Scientist: How does a nanobody hold a surface that is part grease and part charge? On this DUF3870 domain-containing protein from Eubacteriales, exposed valines, isoleucines and leucines share a site with glutamates and an arginine.

The target sequence is: MTVYDRNTVYFSAYAKLPCEMPSAHLNQNLDIGLIINYETGIVVGMSCTLITSDTKDFLKSIIVGYPIKELGIEPLIEEIKFRFLGASQKAVCVVLKATYEKYLAWMEAQFAKD

The starting nanobody is: QVQLVESGGGLVQPGGSLRLSCAASGSDISISHMGWYRQAPGKQRELVAHISNHGLTAYADSVKGRFTISRDNAKNTVYLQMNSLKPEDTAVYYCNEWRADEGNKDKSGSSGYDSWGQGTQVTVSS

Predicted structure:
């Protein structure tokens, strides 16, 4: 079941894919969205515009379940660098960092001033 | 039906060591993200240690260098070795499992299944 808890929020960002990508006829943006439960601090879902379902599922297996609030983004980036050795690796890391910054800004706006 | 059972907690003096175990049944932890969390009285539950489904470990800053998470897939068990314990480590420690969704879930984003144990008390006191 894909019903998300009411304490979840969606964040996304994008980056331009390099032209030397394996899908070279596609000079497109990479979009990655993270669905985060802001009470537990865990990533509970993700979306992305990568071409094949196997590539998307591989990234999901790394990212979903990651405790992003407590660990921040860098341990996740290190796992991506170690395990995701495709041409889009740099773009994935850039977009994940940008998405994380949006999450931090949102958390600051909602909770740090209350 | 997934069950996680923590053990190994107790009372220990500052500077002491404990090893927590989390035995899983009803799931195969070899494909799971595993974690240890703790909750002290009057505080929110916080992450202590995380081990990814492929063995990459990460730790909260407050426990780095003192605690070690590991797993034994043959025993379906996750461990937390806790050394150089401090009074601030006093809490109930919980085991957590996340598995990727295997079902035919498409387009709305992926969710996993999570499970939690009942917890084991660790008390560090002279």
């Amino acid at each position: 079941m894909t019903v998300y808890d009411r304490n979840t929020v969606y964040f996304s960002a994008y980056a331009k894919l390099p032209c030397e990508m394996p899908s070279a006829h596609l000079n497109q943006n990479l979009d990655i969205g993270l669905i985060i439960n802001y009470e537990t601090g865990i990533v509970v879902g993700m979306s992305c515009t990568l071409i094949t379902s196997d590539t998307k599922d591989f990234l999901k297996s790394i990212i979903v379940g990651y405790p992003i609030k407590e660990l921040g983004i860098e341990p996740l980036i290190e796992e991506i660098k170690f395990r995701f050795l495709g041409a889009s690796q740099k773009a994935v890391c850039v977009v994940l960092k940008a998405t994380y910054e949006k999450y931090l800004a949102w958390m600051e706006a909602q909770f740090a001033k209350d | 039906q997934v069950q996680l059972v923590e053990s190994g907690g107790g009372l220990v003096q500052p500077g002491g060591s404990l090893r927590l175990s989390c035995a899983a049944s009803g799931s195969d932890i070899s494909i799971s993200h595993m974690g240890w969390y703790r909750q002290a009285p009057g505080k929110q539950r916080e992450l202590v240690a995380h081990i990814s489904n492929h063995g990459l470990t990460a730790y909260a800053d407050s426990v780095k260098g003192r605690f070690t998470i590991s797993r034994d897939n043959a025993k379906n068990t996750v461990y937390l070795q806790m050394n150089s314990l401090k009074p601030e480590d006093t809490a109930v420690y919980y085991c957590n499992e996340w598995r990727a969704d295997e079902g035919n879930k498409d387009k709305s984003g992926s969710s996993g299944y999570d499970s939690w144990g009942q917890g084991t008390q660790v008390t560090v006191s002279s």

Colleague: It has to cover nonpolar patches without stranding polar groups. The target offers I42 and V44 on a strand, V64 to P67 in a loop, and helical residues including S61, L71, E79, F82 and R83. Numbering is sequential along each chain, not by an antibody scheme. All structures and outcomes here come from computational prediction, with nothing measured in a lab.

Scientist: Each variant is built on the running best and compared with it. What does K107G do in the binder's CDR3?

Colleague: It is predicted to be harmful. The lysine has no lasting contact with the target, yet with glycine the complex cannot be placed reliably. Contacts don't explain this, though glycine may loosen the loop.

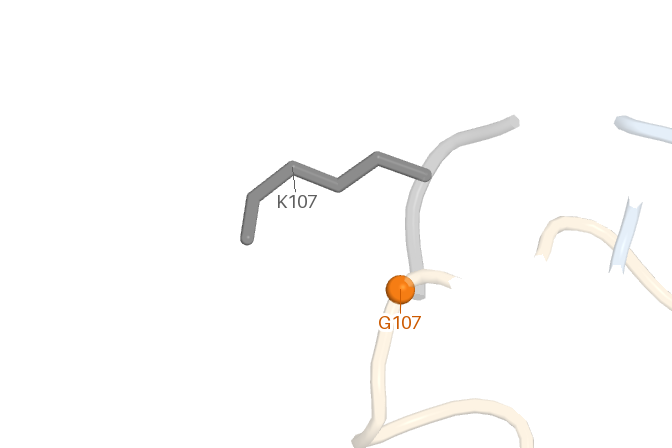
K107G is laid onto the earlier pose, old side chain gray and new orange, with no target residue (blue in these close-ups) near enough to draw. Throughout, dashed lines are the polar contacts of just the one model drawn; some don't hold up in repeat predictions, and the text doesn't count them.

Scientist: What about S111R, in the same loop?

Colleague: That is predicted to be neutral. Serine grazes the target's Y4, V44 and V64, while arginine rests against Y4 and hydrogen-bonds to the V3 backbone. Bonds at an exposed chain end may be worth little, since water competes for them.

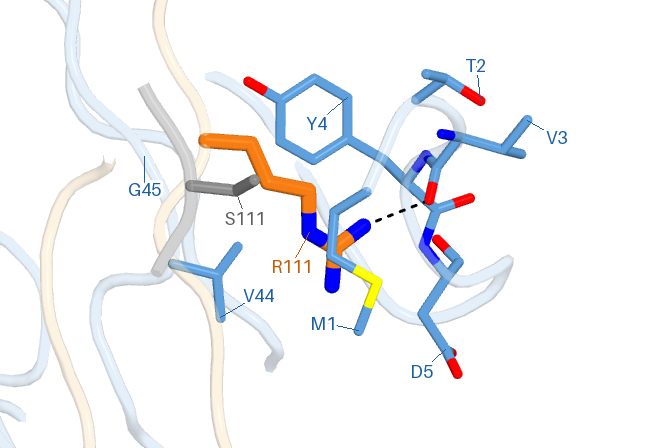
S111R is shown with target residues including V3, Y4 and V44.

Scientist: And H54N, in CDR2?

Colleague: The variant is predicted to bind more weakly. Histidine lies against the target's R83, and with asparagine the binding position becomes uncertain. A flat ring can stack on arginine, and a small amide probably replaces it poorly.

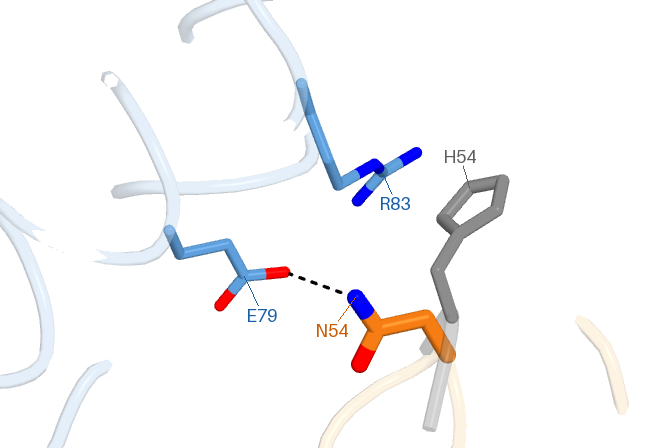
H54N is shown with the target's E79 and R83.

Scientist: Back in CDR3, how does S110R fare?

Colleague: It is predicted to be harmless, without helping. Serine brushes the target's Y4, V44 and K60, and arginine only brushes T2, so neither gets much purchase.

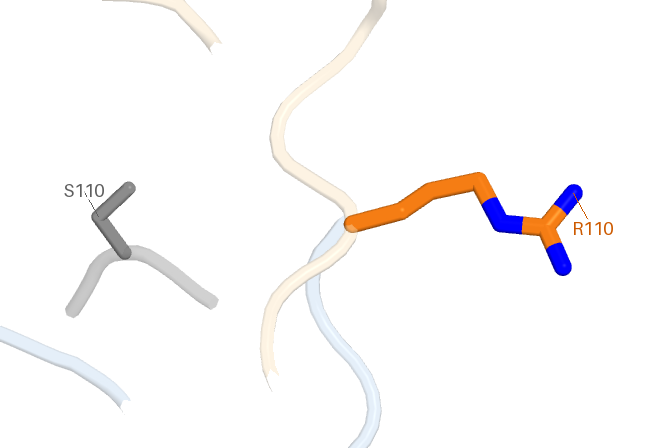
S110R is shown with the old binder laid onto the new pose and no target residue near enough to draw.

Scientist: What happens with G112R?

Colleague: Predicted binding stays about level. Glycine's faint contact with the target's V44 and V64 disappears, and arginine finds no steady partner.

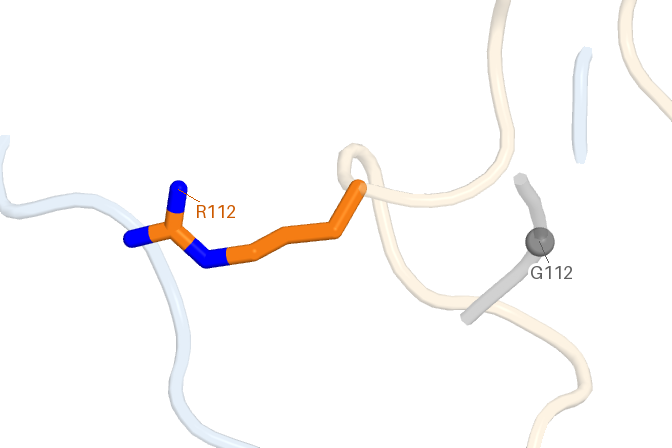
G112R is shown with the old binder laid onto the new pose and no target residue within drawing range.

Scientist: And S111W?

Colleague: That is a predicted loss. Serine's light touch on the target's Y4, V44 and V64 gives way to a complex with no dependable arrangement. Arginine is tolerated here, so size alone is an unlikely cause. A rigid indole may be harder to accommodate than a flexible chain.

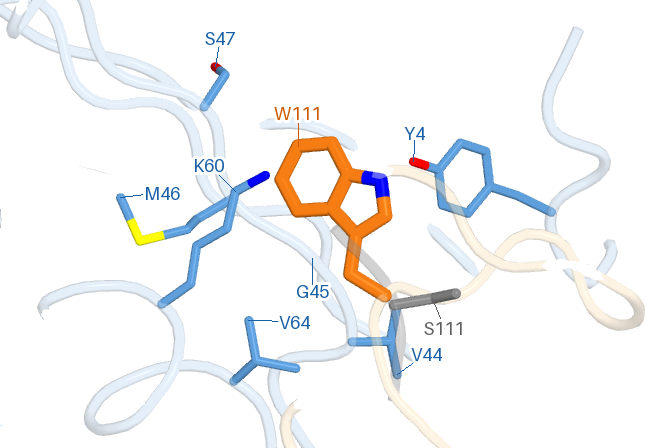
S111W is shown with target residues including Y4, V44, K60 and V64.

Scientist: What does G109E do?

Colleague: It is predicted to be neutral. Glycine's backbone hydrogen bond to the target's Y4 is exchanged for glutamate lying against M1, which suggests that this bond is dispensable.

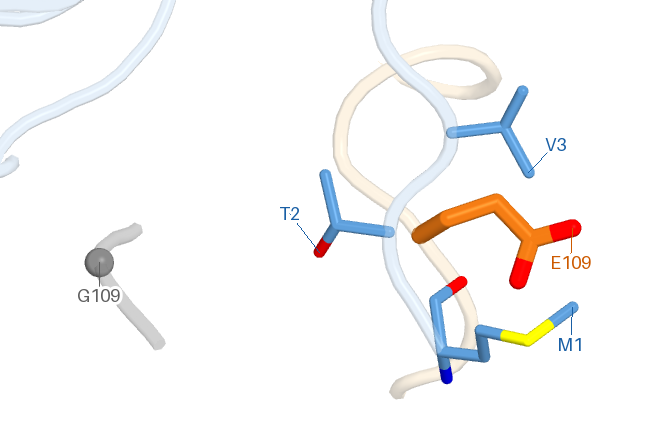
G109E is shown with the target's M1, T2 and V3, the old binder laid onto the new pose.

Scientist: What about H33A, in CDR1?

Colleague: It is predicted to be strongly deleterious. Histidine hydrogen-bonds to the target's backbone at S61 and V64 and presses against I62. Alanine's methyl group can make no such bonds, and the modelled complex loses its definition. The histidine probably anchors this region.

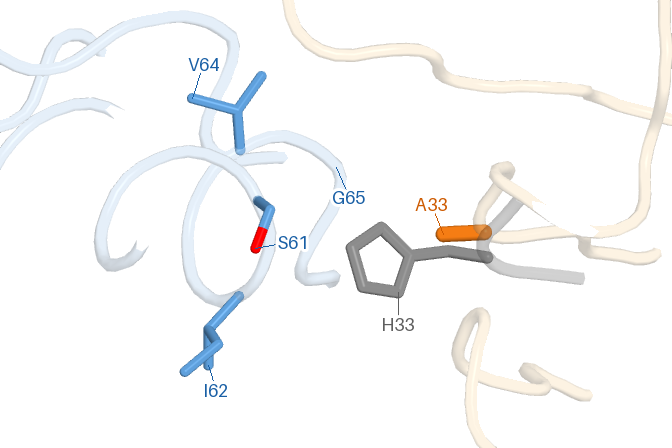
H33A is shown with the target's S61, I62, V64 and G65.

Scientist: How does D114L fare, in CDR3?

Colleague: This variant is predicted to bind more tightly. Aspartate has no stable contact, whereas leucine settles against the target's I42. Covering an exposed isoleucine with another nonpolar side chain shields both from water, which likely explains the change. D114L enters the running best.

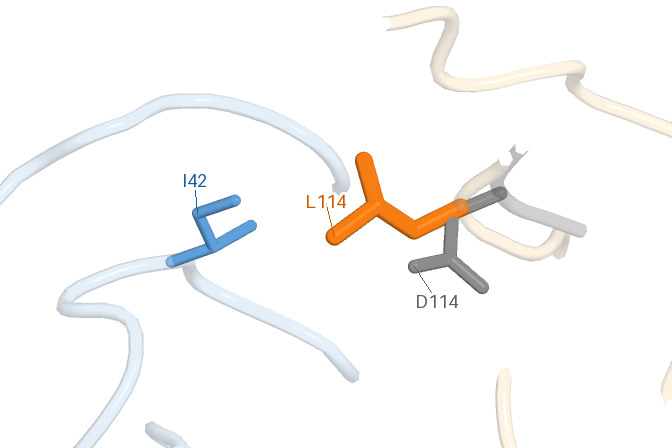
D114L is shown with the target's I42.

Scientist: On that background, what does L56F do in CDR2?

Colleague: It brings a large predicted gain. Leucine meets only the target's E79, while phenylalanine spans E79, F82 and R83. Its broad ring plausibly suits both the aromatic F82 and the carbon stems of the charged residues. Nearby, the binder's H54 takes over from N53 in hydrogen-bonding to R83 and gives up contact with F82. L56F is carried forward.

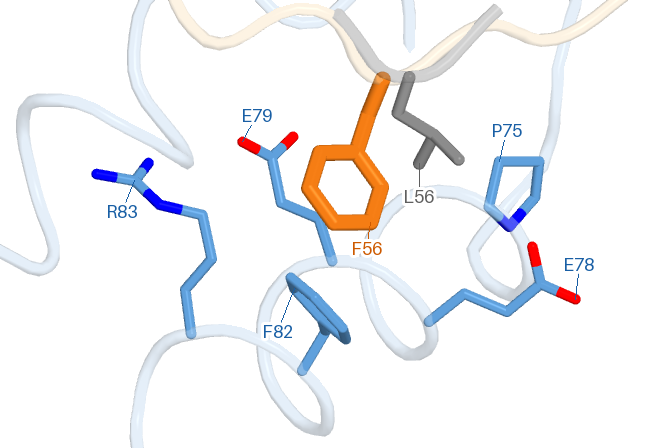
L56F is shown with the target's P75, E78, E79, F82 and R83.

Scientist: And W98Y, in CDR3?

Colleague: No real change in binding is predicted. Tyrosine covers the same target residues as tryptophan, namely I42, V44, V64 and G65, so the smaller ring seems sufficient. The running best keeps W98.

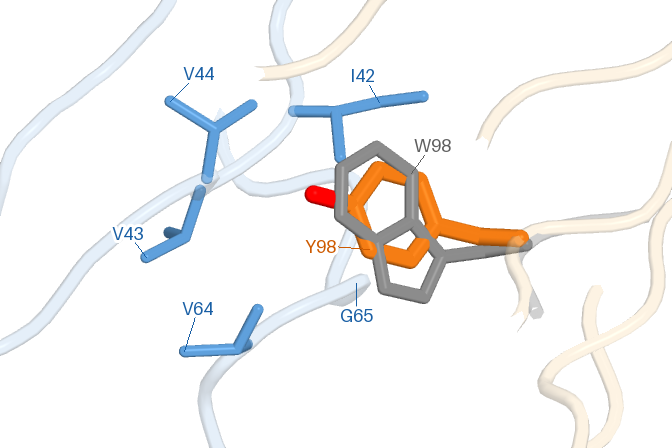
W98Y is shown with the target's I42, V43, V44, V64 and G65.

Scientist: What comes of F56Y?

Colleague: It is predicted to be harmful. Phenylalanine lies across the target's E79, F82 and R83, but tyrosine sits against E78 and E79 instead. The binder's framework residue L47 also loses a backbone hydrogen bond to E70. The added hydroxyl may favor a more polar setting, drawing the ring away from F82.

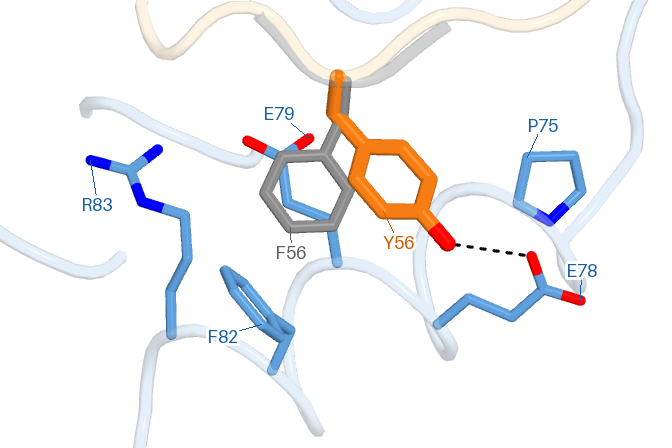
F56Y is shown with the target's P75, E78, E79, F82 and R83.

Scientist: What about H33D+W98L together?

Colleague: The pair is predicted to bind far more weakly. In the running best, H33 bonds to the target's S61 and V64 backbone and W98 covers the patch around V44. With both replaced, no reliable arrangement emerges. Aspartate cannot donate hydrogen bonds to backbone carbonyls, and leucine offers less surface, but their shares of the loss cannot be separated.

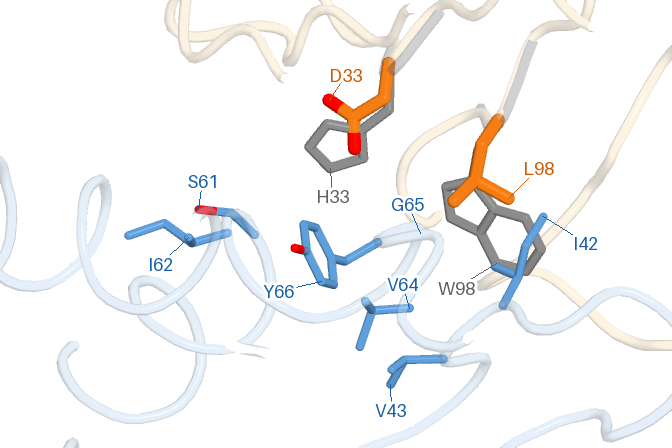
H33D+W98L is laid onto the earlier pose, with target residues including I42, S61, V64 and G65.

Scientist: And H54Y+W98Y?

Colleague: That combination is predicted to be beneficial. H54 touches and hydrogen-bonds to the target's R83, whereas Y54 loses the bond but lies against both F82 and R83. The binder's F56 lets go of R83, and Y98 keeps tryptophan's contacts. Since W98Y alone is neutral on this background, the wider ring at 54 is the likely source. Both mutations join the running best.

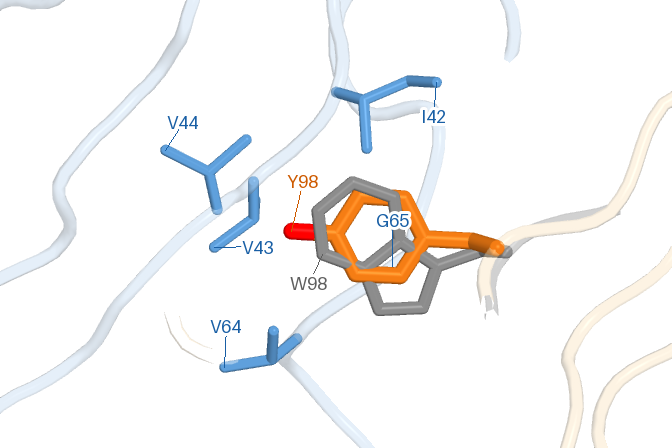
The W98Y mutation of this pair is shown with the target's I42, V43, V44, V64 and G65.

Scientist: What does S110A do, in CDR3?

Colleague: It is predicted to be harmless, and is not kept. Serine now rests on the target's Y4, while alanine merely skims V3. As with arginine here, the side chain appears to matter little.

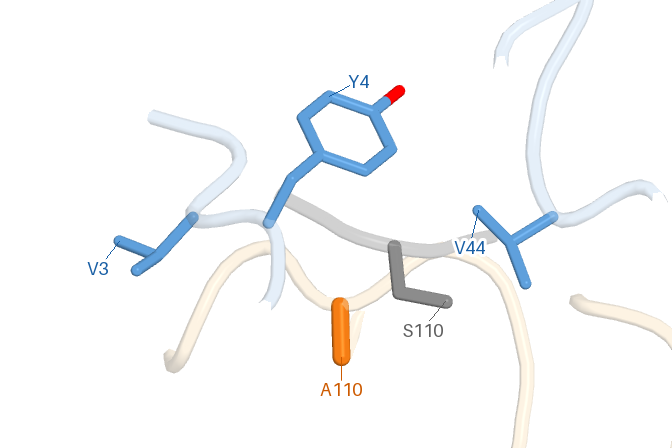
S110A is shown with the target's V3, Y4 and V44.

Scientist: How does Y54E+G109S turn out?

Colleague: It is a predicted loss. Tyrosine's hold on the target's F82 and R83 shrinks to glutamate just grazing R83, despite their opposite charges. At 109, faint contact with T2, V3 and Y4 narrows to Y4. Losing the ring is the likelier cause, given the earlier tolerance of G109E, but neither mutation is isolated.

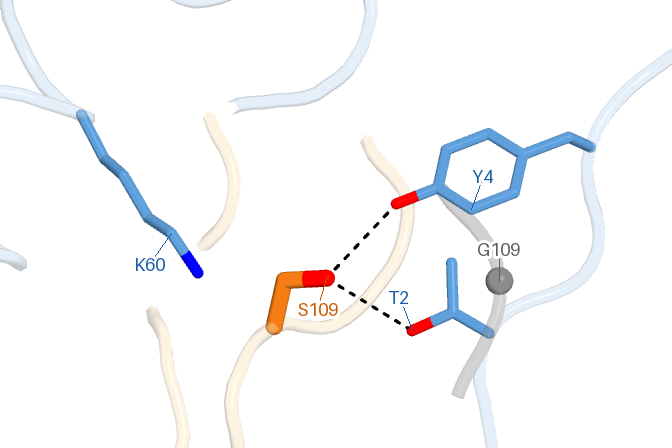
The G109S mutation of this pair is shown with the target's T2, Y4 and K60, the old binder laid onto the new pose.

Scientist: And H33S, in CDR1?

Colleague: The variant is predicted to bind more weakly. Histidine's bonds to the target's S61 and V64 backbone vanish, and serine scarcely reaches G65. The binder shifts, so that its Y54 and F56 leave F82 for I62 and Y66 respectively, and Y54 replaces S52 in bonding to E79. Serine is probably too short to hold the original alignment.

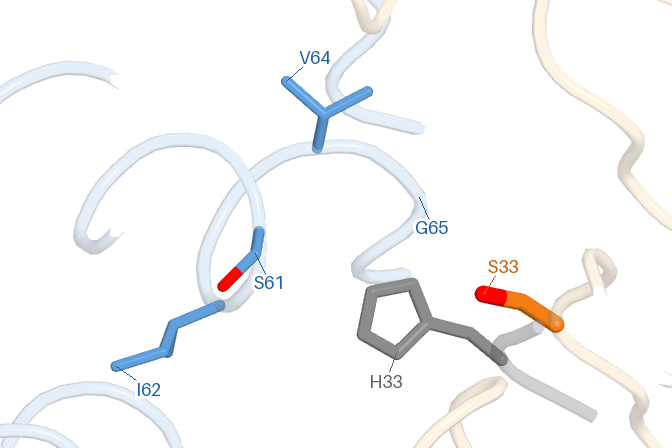
H33S is shown with the target's S61, I62, V64 and G65.

Scientist: Which design comes out best overall?

Colleague: The one carrying H54Y+L56F+W98Y+D114L. It is predicted to bind far more tightly than the start, with a confidently modelled interface.

Its sequence is: QVQLVESGGGLVQPGGSLRLSCAASGSDISISHMGWYRQAPGKQRELVAHISNYGFTAYADSVKGRFTISRDNAKNTVYLQMNSLKPEDTAVYYCNEYRADEGNKDKSGSSGYLSWGQGTQVTVSS

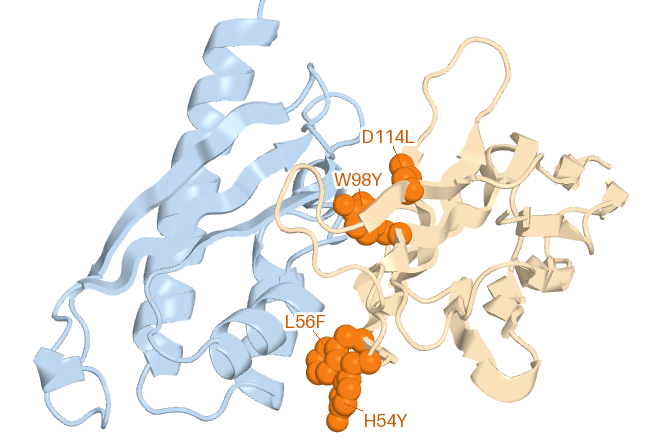
The final complex has the target in pale blue, the binder in pale orange and the side chains that differ from the start as orange spheres.

Scientist: So what does this target want from a binder?

Colleague: The predictions favor histidine at binder position 33, bonding to the target backbone at S61 and V64. They favor aromatic rings over the target helix bearing E79, F82 and R83, with tyrosine at 54 and phenylalanine at 56. On the strand side, either tyrosine or tryptophan at 98 covers I42, V44, V64 and G65, and leucine at 114 adds nonpolar contact with I42.

The binder's L47, H50 and A58 surround the target's L71, while S52 and N53 bond to E79 and the S61 backbone, though none of these binder residues is varied here.

The predictions argue against replacing H33, giving up the ring at 54, adding a hydroxyl to F56, or placing glycine at 107 or tryptophan at 111. Extra charges at 109 to 112 bring no predicted benefit, so the better prospect is close-fitting nonpolar contact around a preserved histidine anchor.